An antibody Fv modelled against a RelE/ParE family toxin

The surface covered by the starting antibody was a helical stretch of the target, mixing acidic, polar and small hydrophobic side chains, together with neighbouring loops and strands. The target was a type II toxin-antitoxin system RelE/ParE family toxin from Cryosericum, possibly a single domain of it. All structures and outcomes described here were computed, and none was tested experimentally.

Target sequence: MRVLVKDSVYKDLLGLEKDRKRQGVLLDAAIQGISEQHSGAIKKLKGGLKNYYRLELGNIRVIYYRRGDEAIIVRIGNRKDVYR

Starting Fv: VH: QVQLTESGPGLVAPSQSLSITCTVSGFSLTNYAVHWVRQPPGKGLEWLVVILIRGRTYYNSALKSRLSISKDNSKSQVFLKMNSLQTDDTAMYYCARGYAMDYWGQGTTLTVSS VL: DIELTQSPATLSVTPGDSVSLSCRASQSRFINIHWYQQKSHESPRLLIKYDSSLESGIPSRFSGSGSGTDFTLSINSVETEDFGMYFCQQSSNFLFTFGGGTKLEIK

Predicted structure:
Amino acid sequence: MRVLVKDSVYKDLLGLEKDRKRQGVLLDAAIQGISEQHSGAIKKLKGGLKNYYRLELGNIRVIYYRRGDEAIIVRIGNRKDVYR
Amino acid sequence: QVQLTESGPGLVAPSQSLSITCTVSGFSLTNYAVHWVRQPPGKGLEWLVVILIRGRTYYNSALKSRLSISKDNSKSQVFLKMNSLQTDDTAMYYCARGYAMDYWGQGTTLTVSS
Amino acid sequence: DIELTQSPATLSVTPGDSVSLSCRASQSRFINIHWYQQKSHESPRLLIKYDSSLESGIPSRFSGSGSGTDFTLSINSVETEDFGMYFCQQSSNFLFTFGGGTKLEIK
């Protein structure tokens, strides 16, 4: 599955992790988990948000939108902060 | 259907280098990460290294200076090299698929002995 | 680096007992725990992924729970085929770590 990253995610990463290397590692984990389609870590979102999904990486939540064979990461954050 | 098979030299002398190959089938190396993990006789599991779908690599920090990993996606092969072998590198060496290591090879034994 | 401490090192039980195996992490941030079984002369086998998700083909008597730094593998009514080694493993920031293992043996 091809994974794209929305610009807002880079701002989310700054709030999560101050070190740029660790920001890159976290983004790699998000991309890899979505690419592999790990059902145990992926949940479908409720509430009329069709085609929105959540990848779970410990206390970190990655929100992405699926469009055909593409996934677009739109948010990343702690479980308390990732939902507005 | 998903299979991973390790192949290596079996016996090597100290100070030599290890080269082992993981041949995979039933999945593409463009879709799954692959790890190397070792297990000394009668001991626990030790993670060595991972190669991601786009070729980025992450290493066990204690062993990083002696390890390298590469892959050939078209041949469905992942390669591990380890330099400066010592007797305490004697172990079963496994390759495993995916971030959660859902499939493992049968392993290949390496003995480092003079 | 994140260290994983498994306890007990050895657990002796009678078939039919229910047991819990502990895995404690030195840190809680960005951590998921996966659980593996390894029988004598076999490769490890994934049981539980992402803390609590049962892997396909694994009996429902196995379950995973926990969060933060404390994680548990539970086996409801141990069967004779369940004896062997159990390892927890964290997968955070591509720095993978295995625990030292718990041996489940017949009493």

Residues were numbered sequentially along each chain, not by an antibody convention. Each variant was built on and compared with the best design so far, termed the reference.

The first variant was heavy-chain A33V + light-chain N32S. Ala33 had hydrogen-bonded through its backbone to target Glu36, while Asn32 touched target Leu57 and bonded to the backbone of Gly58. The pair was predicted to bind worse. No reliable pose emerged, leaving the cause unresolved.

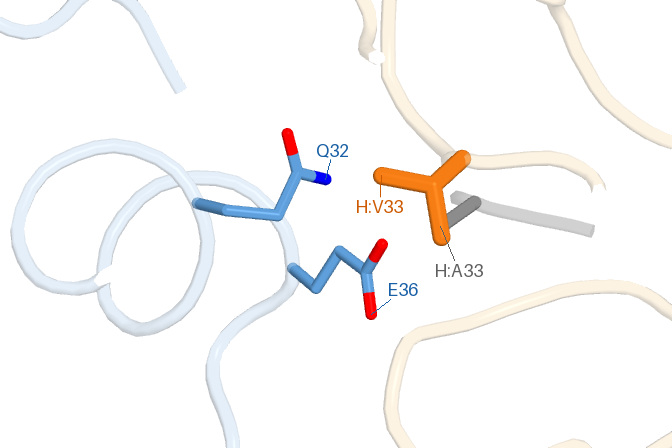
Heavy-chain A33V beside target Gln32 and Glu36, with the old side chain gray, the new one orange and target residues blue. Throughout, dashed lines are the polar contacts of just the one model drawn; only those that persist from model to model count as bonds in the text.

Heavy-chain R56S + Y58G replaced a salt bridge and a hydrogen bond to target Asp28, along with tyrosine packing on Val25. The score was essentially unchanged, and the reference stood. Gly58 made no steady contact, but Ser56 hydrogen-bonded to Asp28 and heavy-chain Arg54 took over the salt bridge, which may have compensated.

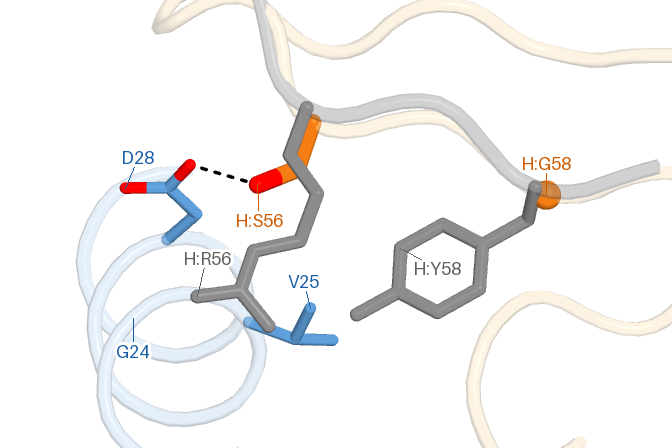
Heavy-chain R56S + Y58G near target Gly24, Val25 and Asp28, with the old binder laid onto the new pose.

In heavy-chain G98Y + light-chain Y50F, the glycine had only grazed target Glu36, and the tyrosine had hydrogen-bonded to His38 and lain against Ala41. A large loss was predicted. The complex could not be modelled with confidence; a ring in place of glycine may have crowded the interface, although neither change was tested alone.

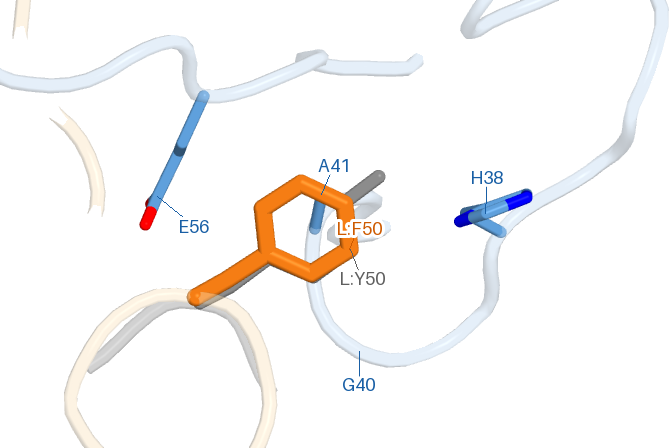
Light-chain Y50F near target His38, Gly40, Ala41 and Glu56, laid onto the earlier pose.

Light-chain Y50H + N93G altered the same tyrosine and an asparagine resting on target Val25. This variant was predicted to bind better and became the reference. His50 still packed against target His38 and Ala41, while Gly93 scarcely reached Val25. These contacts did not explain the gain.

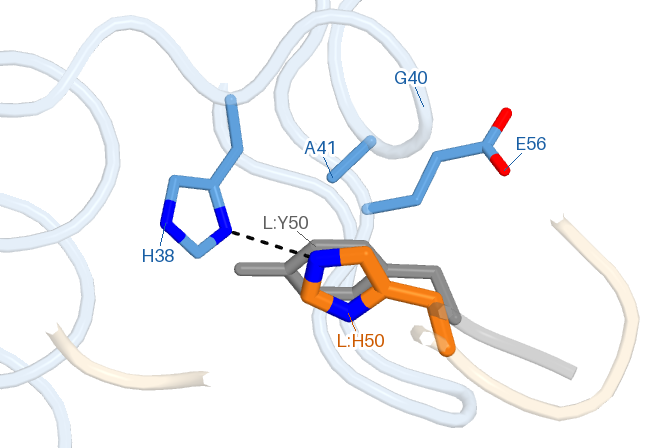
Light-chain Y50H among target His38, Gly40, Ala41 and Glu56.

Heavy-chain A33L + light-chain G93S enlarged that glycine and the alanine lying against target Gln32 and Glu36. The combination was expected to hurt. Leu33 kept the alanine's contacts and Ser93 added nothing, but heavy-chain Leu52 lost Gln32, perhaps displaced by its bulkier neighbour.

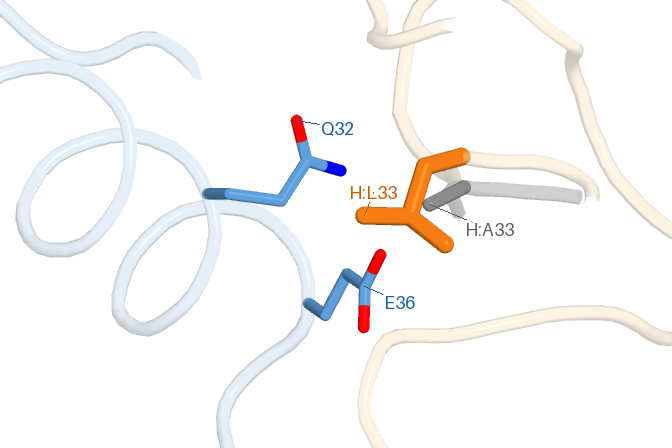
Heavy-chain A33L beside target Gln32 and Glu36.

Next came heavy-chain Y58L + light-chain G93E + F94D. Tyr58 had engaged target Val25 and Asp28, Gly93 had brushed Val25, and Phe94 had covered Asp28, Ala29 and Gln32. The result was a predicted gain, and all three changes were carried forward. Both new carboxylates formed salt bridges with target Arg22, and Glu93 also packed on Val25 and Leu26. Charge pairing probably outweighed the lost aromatic contacts, since Leu58 held nothing steadily.

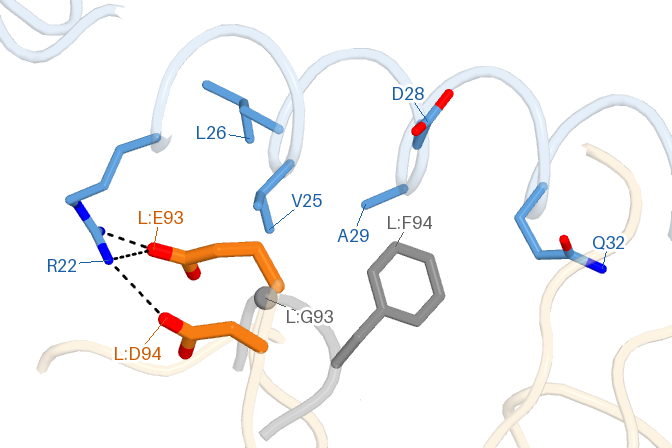
Light-chain G93E + F94D with target Arg22, Val25, Leu26, Asp28, Ala29 and Gln32.

Heavy-chain L52D + Y99T + light-chain R29E followed. Leu52 and Tyr99 had both packed on target Gln32, the tyrosine also contacting His38 and Glu36, while Arg29 sat near the like-charged Arg22. The variant was far inferior by the score and had no dependable pose. Stripping away packing and placing a carboxylate near the acidic helix were plausible causes.

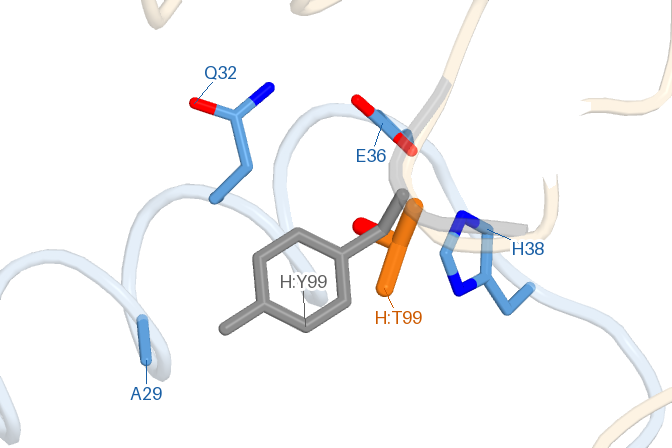
Heavy-chain Y99T near target Ala29, Gln32, Glu36 and His38, laid onto the earlier pose.

Light-chain I31V + N32V + S53R changed an isoleucine packed on target Leu57 and two residues in marginal contact, Asn32 with Glu56 to Gly58 and Ser53 with Gly40. It was predicted to bind worse. Arg53 gained a salt bridge to target Glu56 but approached Lys43, and light-chain His50 lost its packing on His38. Those costs may have exceeded the value of the new ion pair.

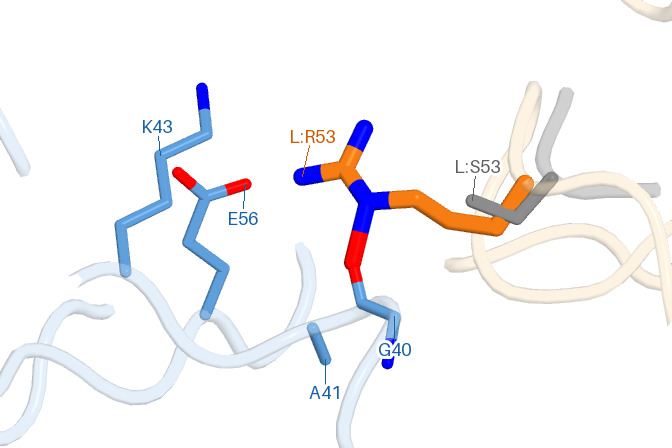
Light-chain S53R among target Gly40, Ala41, Lys43 and Glu56.

Heavy-chain L52I + light-chain D94Y exchanged the leucine on target Gln32 and the aspartate paired with Arg22. A loss was predicted. Ile52 touched Asp28 and Gln32, and Tyr94 hydrogen-bonded to Glu17 and packed on Arg22 and Val25. However, light-chain Glu93 also lost its salt bridge, suggesting that packing was a poor substitute for charge at Arg22.

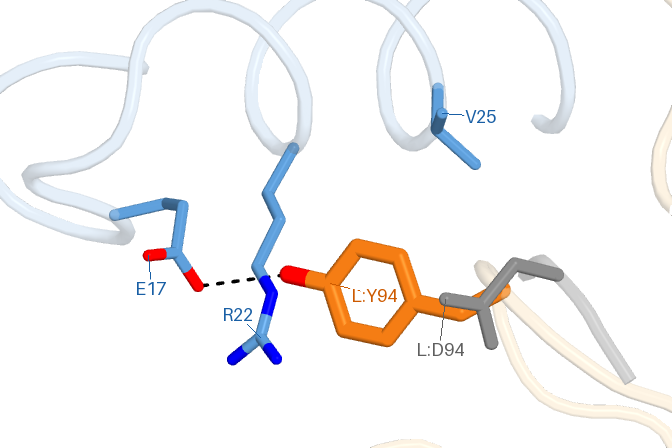
Light-chain D94Y with target Glu17, Arg22 and Val25.

In heavy-chain I53T + light-chain K49Y, the isoleucine had held target Gln32 by packing and a backbone hydrogen bond, whereas the framework lysine only skimmed Ser39. The changes were expected to hurt severely. With no trustworthy pose, the effect could not be assigned to either.

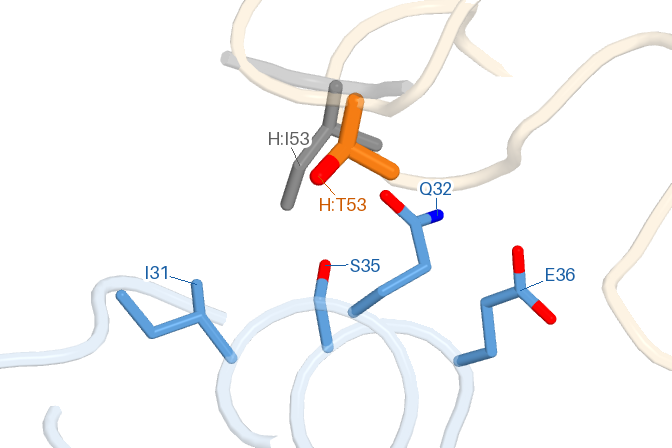
Heavy-chain I53T near target Ile31, Gln32, Ser35 and Glu36, laid onto the earlier pose.

Heavy-chain R56M + light-chain R29V removed two arginines, the first packed on target Gly24 and Val25 and paired with Asp28, the second close to Arg22. This variant was inferior by the score. Neither replacement made firm contact, the pose shifted, and heavy-chain Ala33 lost its bond to Glu36. Lacking a polar partner for Asp28 at position 56, the loop may have slipped.

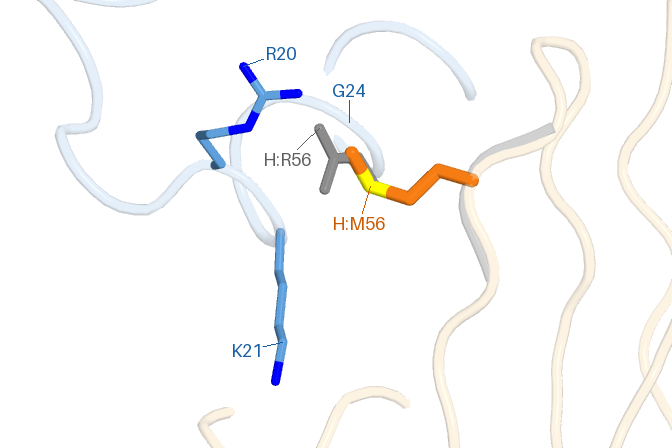
Heavy-chain R56M near target Arg20, Lys21 and Gly24, with the old binder laid onto the new pose.

Heavy-chain R56G + light-chain H50E replaced the same Asp28 partner and a histidine contacting target His38, Gly40 and Ala41. Much worse binding was predicted, and the placement was uncertain. Giving up a salt bridge and a packed ring together may have weakened two separate anchors.

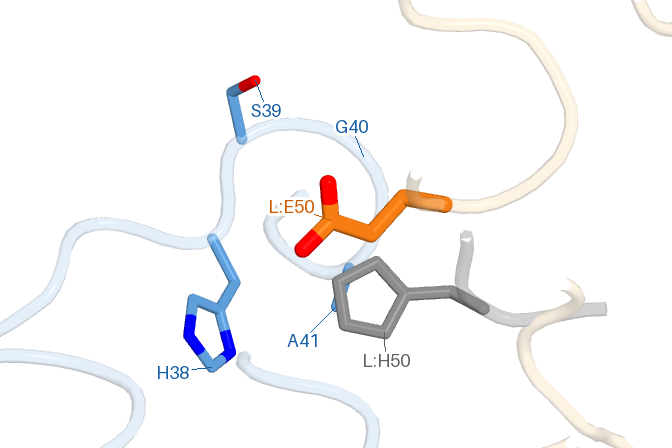
Light-chain H50E beside target His38, Ser39, Gly40 and Ala41.

Heavy-chain Y32F + Y99W concerned two tyrosines, one lying on target Glu36, the other packed on Gln32 and His38 and bonded through its backbone to Glu36. The pair was expected to help and entered the reference. Phe32 stayed on Glu36, while Trp99 kept the earlier contacts and reached Ala29. The larger indole probably covered the helix more fully, though its contribution was not isolated.

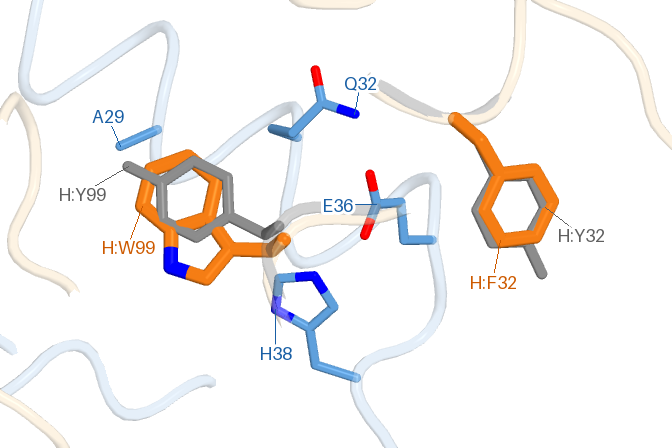
Heavy-chain Y32F + Y99W with target Ala29, Gln32, Glu36 and His38.

Heavy-chain F32I + light-chain N32L altered the ring on target Glu36 and the asparagine bonded to the Gly58 backbone. The predicted loss was large. Ile32 still touched Glu36, but Leu32 packed on Leu57 without the hydrogen bond, and light-chain Phe30 and His50 lost contact with Asn59 and His38, respectively. The asparagine amide may have helped to position these loops.

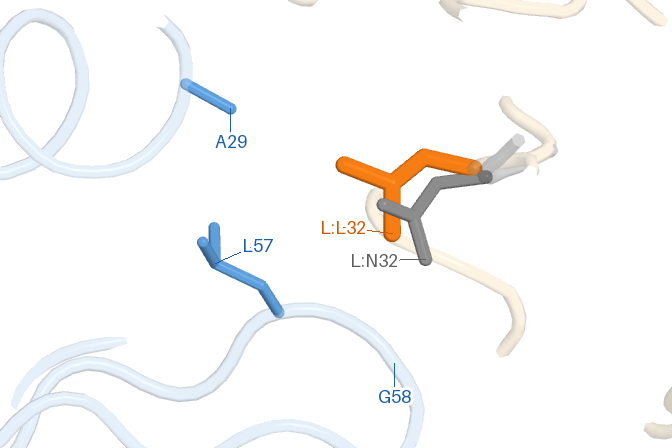
Light-chain N32L near target Ala29, Leu57 and Gly58, with the old binder laid onto the new pose.

Heavy-chain L58Y + light-chain I31S + H50Y restored two original tyrosines and shortened an isoleucine. Leu58 had lacked a steady partner, Ile31 had grazed target Gly58, and His50 had covered His38, Gly40 and Ala41. The variant was superior by the score and became the reference. Tyr58 regained Val25 and its hydrogen bond to Asp28, Tyr50 extended to Leu57, and Ser31 remained peripheral. Broader aromatic coverage was the likely benefit.

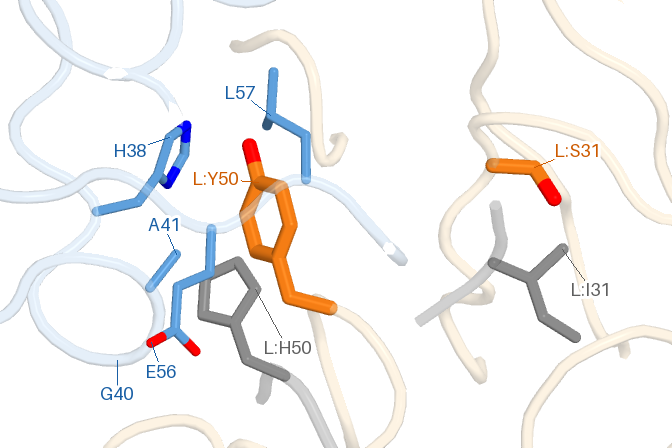
Light-chain I31S + H50Y with target His38, Gly40, Ala41, Glu56 and Leu57.

Heavy-chain Y58Q + light-chain F30L replaced the tyrosine on target Val25 and Asp28 and a phenylalanine packed against Leu16, Leu26 and Ile60. It was predicted to bind worse. Gln58 only brushed Val25, and Leu30 lay loosely by Leu57 to Asn59, apparently unable to fill the hydrophobic patch.

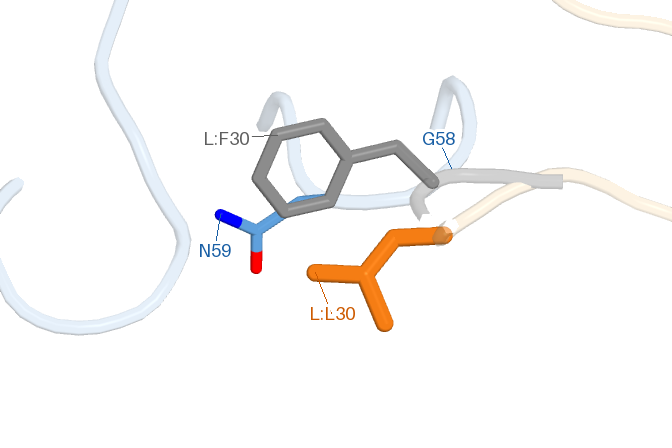
Light-chain F30L beside target Gly58 and Asn59.

The best design overall was therefore the one produced by heavy-chain L58Y + light-chain I31S + H50Y. It differed from the start by heavy-chain Y32F + Y99W and light-chain I31S + N93E + F94D, had a confidently modelled interface, and was predicted to bind far better.

Final Fv: VH: QVQLTESGPGLVAPSQSLSITCTVSGFSLTNFAVHWVRQPPGKGLEWLVVILIRGRTYYNSALKSRLSISKDNSKSQVFLKMNSLQTDDTAMYYCARGWAMDYWGQGTTLTVSS VL: DIELTQSPATLSVTPGDSVSLSCRASQSRFSNIHWYQQKSHESPRLLIKYDSSLESGIPSRFSGSGSGTDFTLSINSVETEDFGMYFCQQSSEDLFTFGGGTKLEIK

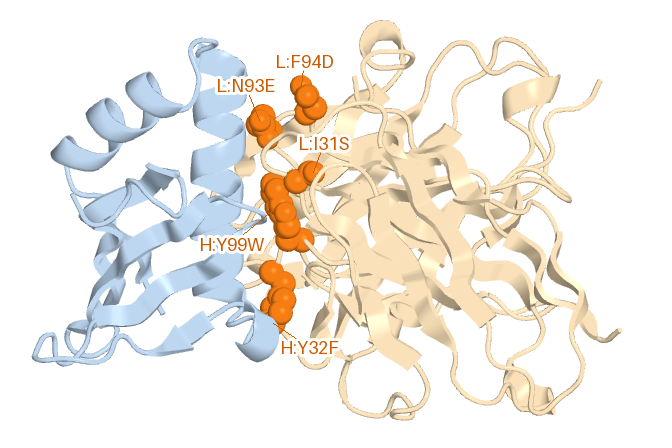
The final complex, with the target pale blue, the binder pale orange and side chains differing from the start as orange spheres.

Because changes were always made in groups, preferences at single positions remained inferences. Along the target helix from Val25 to Glu36, the predictions favoured heavy-chain aromatics at 32 and 99, a small Ala33, and Leu52 and Ile53 against Gln32. Target Asp28 was best served by basic or hydrogen-bonding partners such as heavy-chain Arg56 and Tyr58, although the tyrosine was dispensable in some backgrounds. On the light chain, they favoured acidic residues at 93 and 94 facing target Arg22, Phe30 on the Leu16, Leu26 and Ile60 patch, Asn32 bonding to the Gly58 backbone, and tyrosine or histidine at 50 against His38 and Ala41. The combinations to avoid, by the same predictions, were those that added bulk at heavy-chain 33 or 98, put carboxylates at heavy-chain 52 or light-chain 50, placed an arginine near target Lys43, or replaced light-chain Asn32.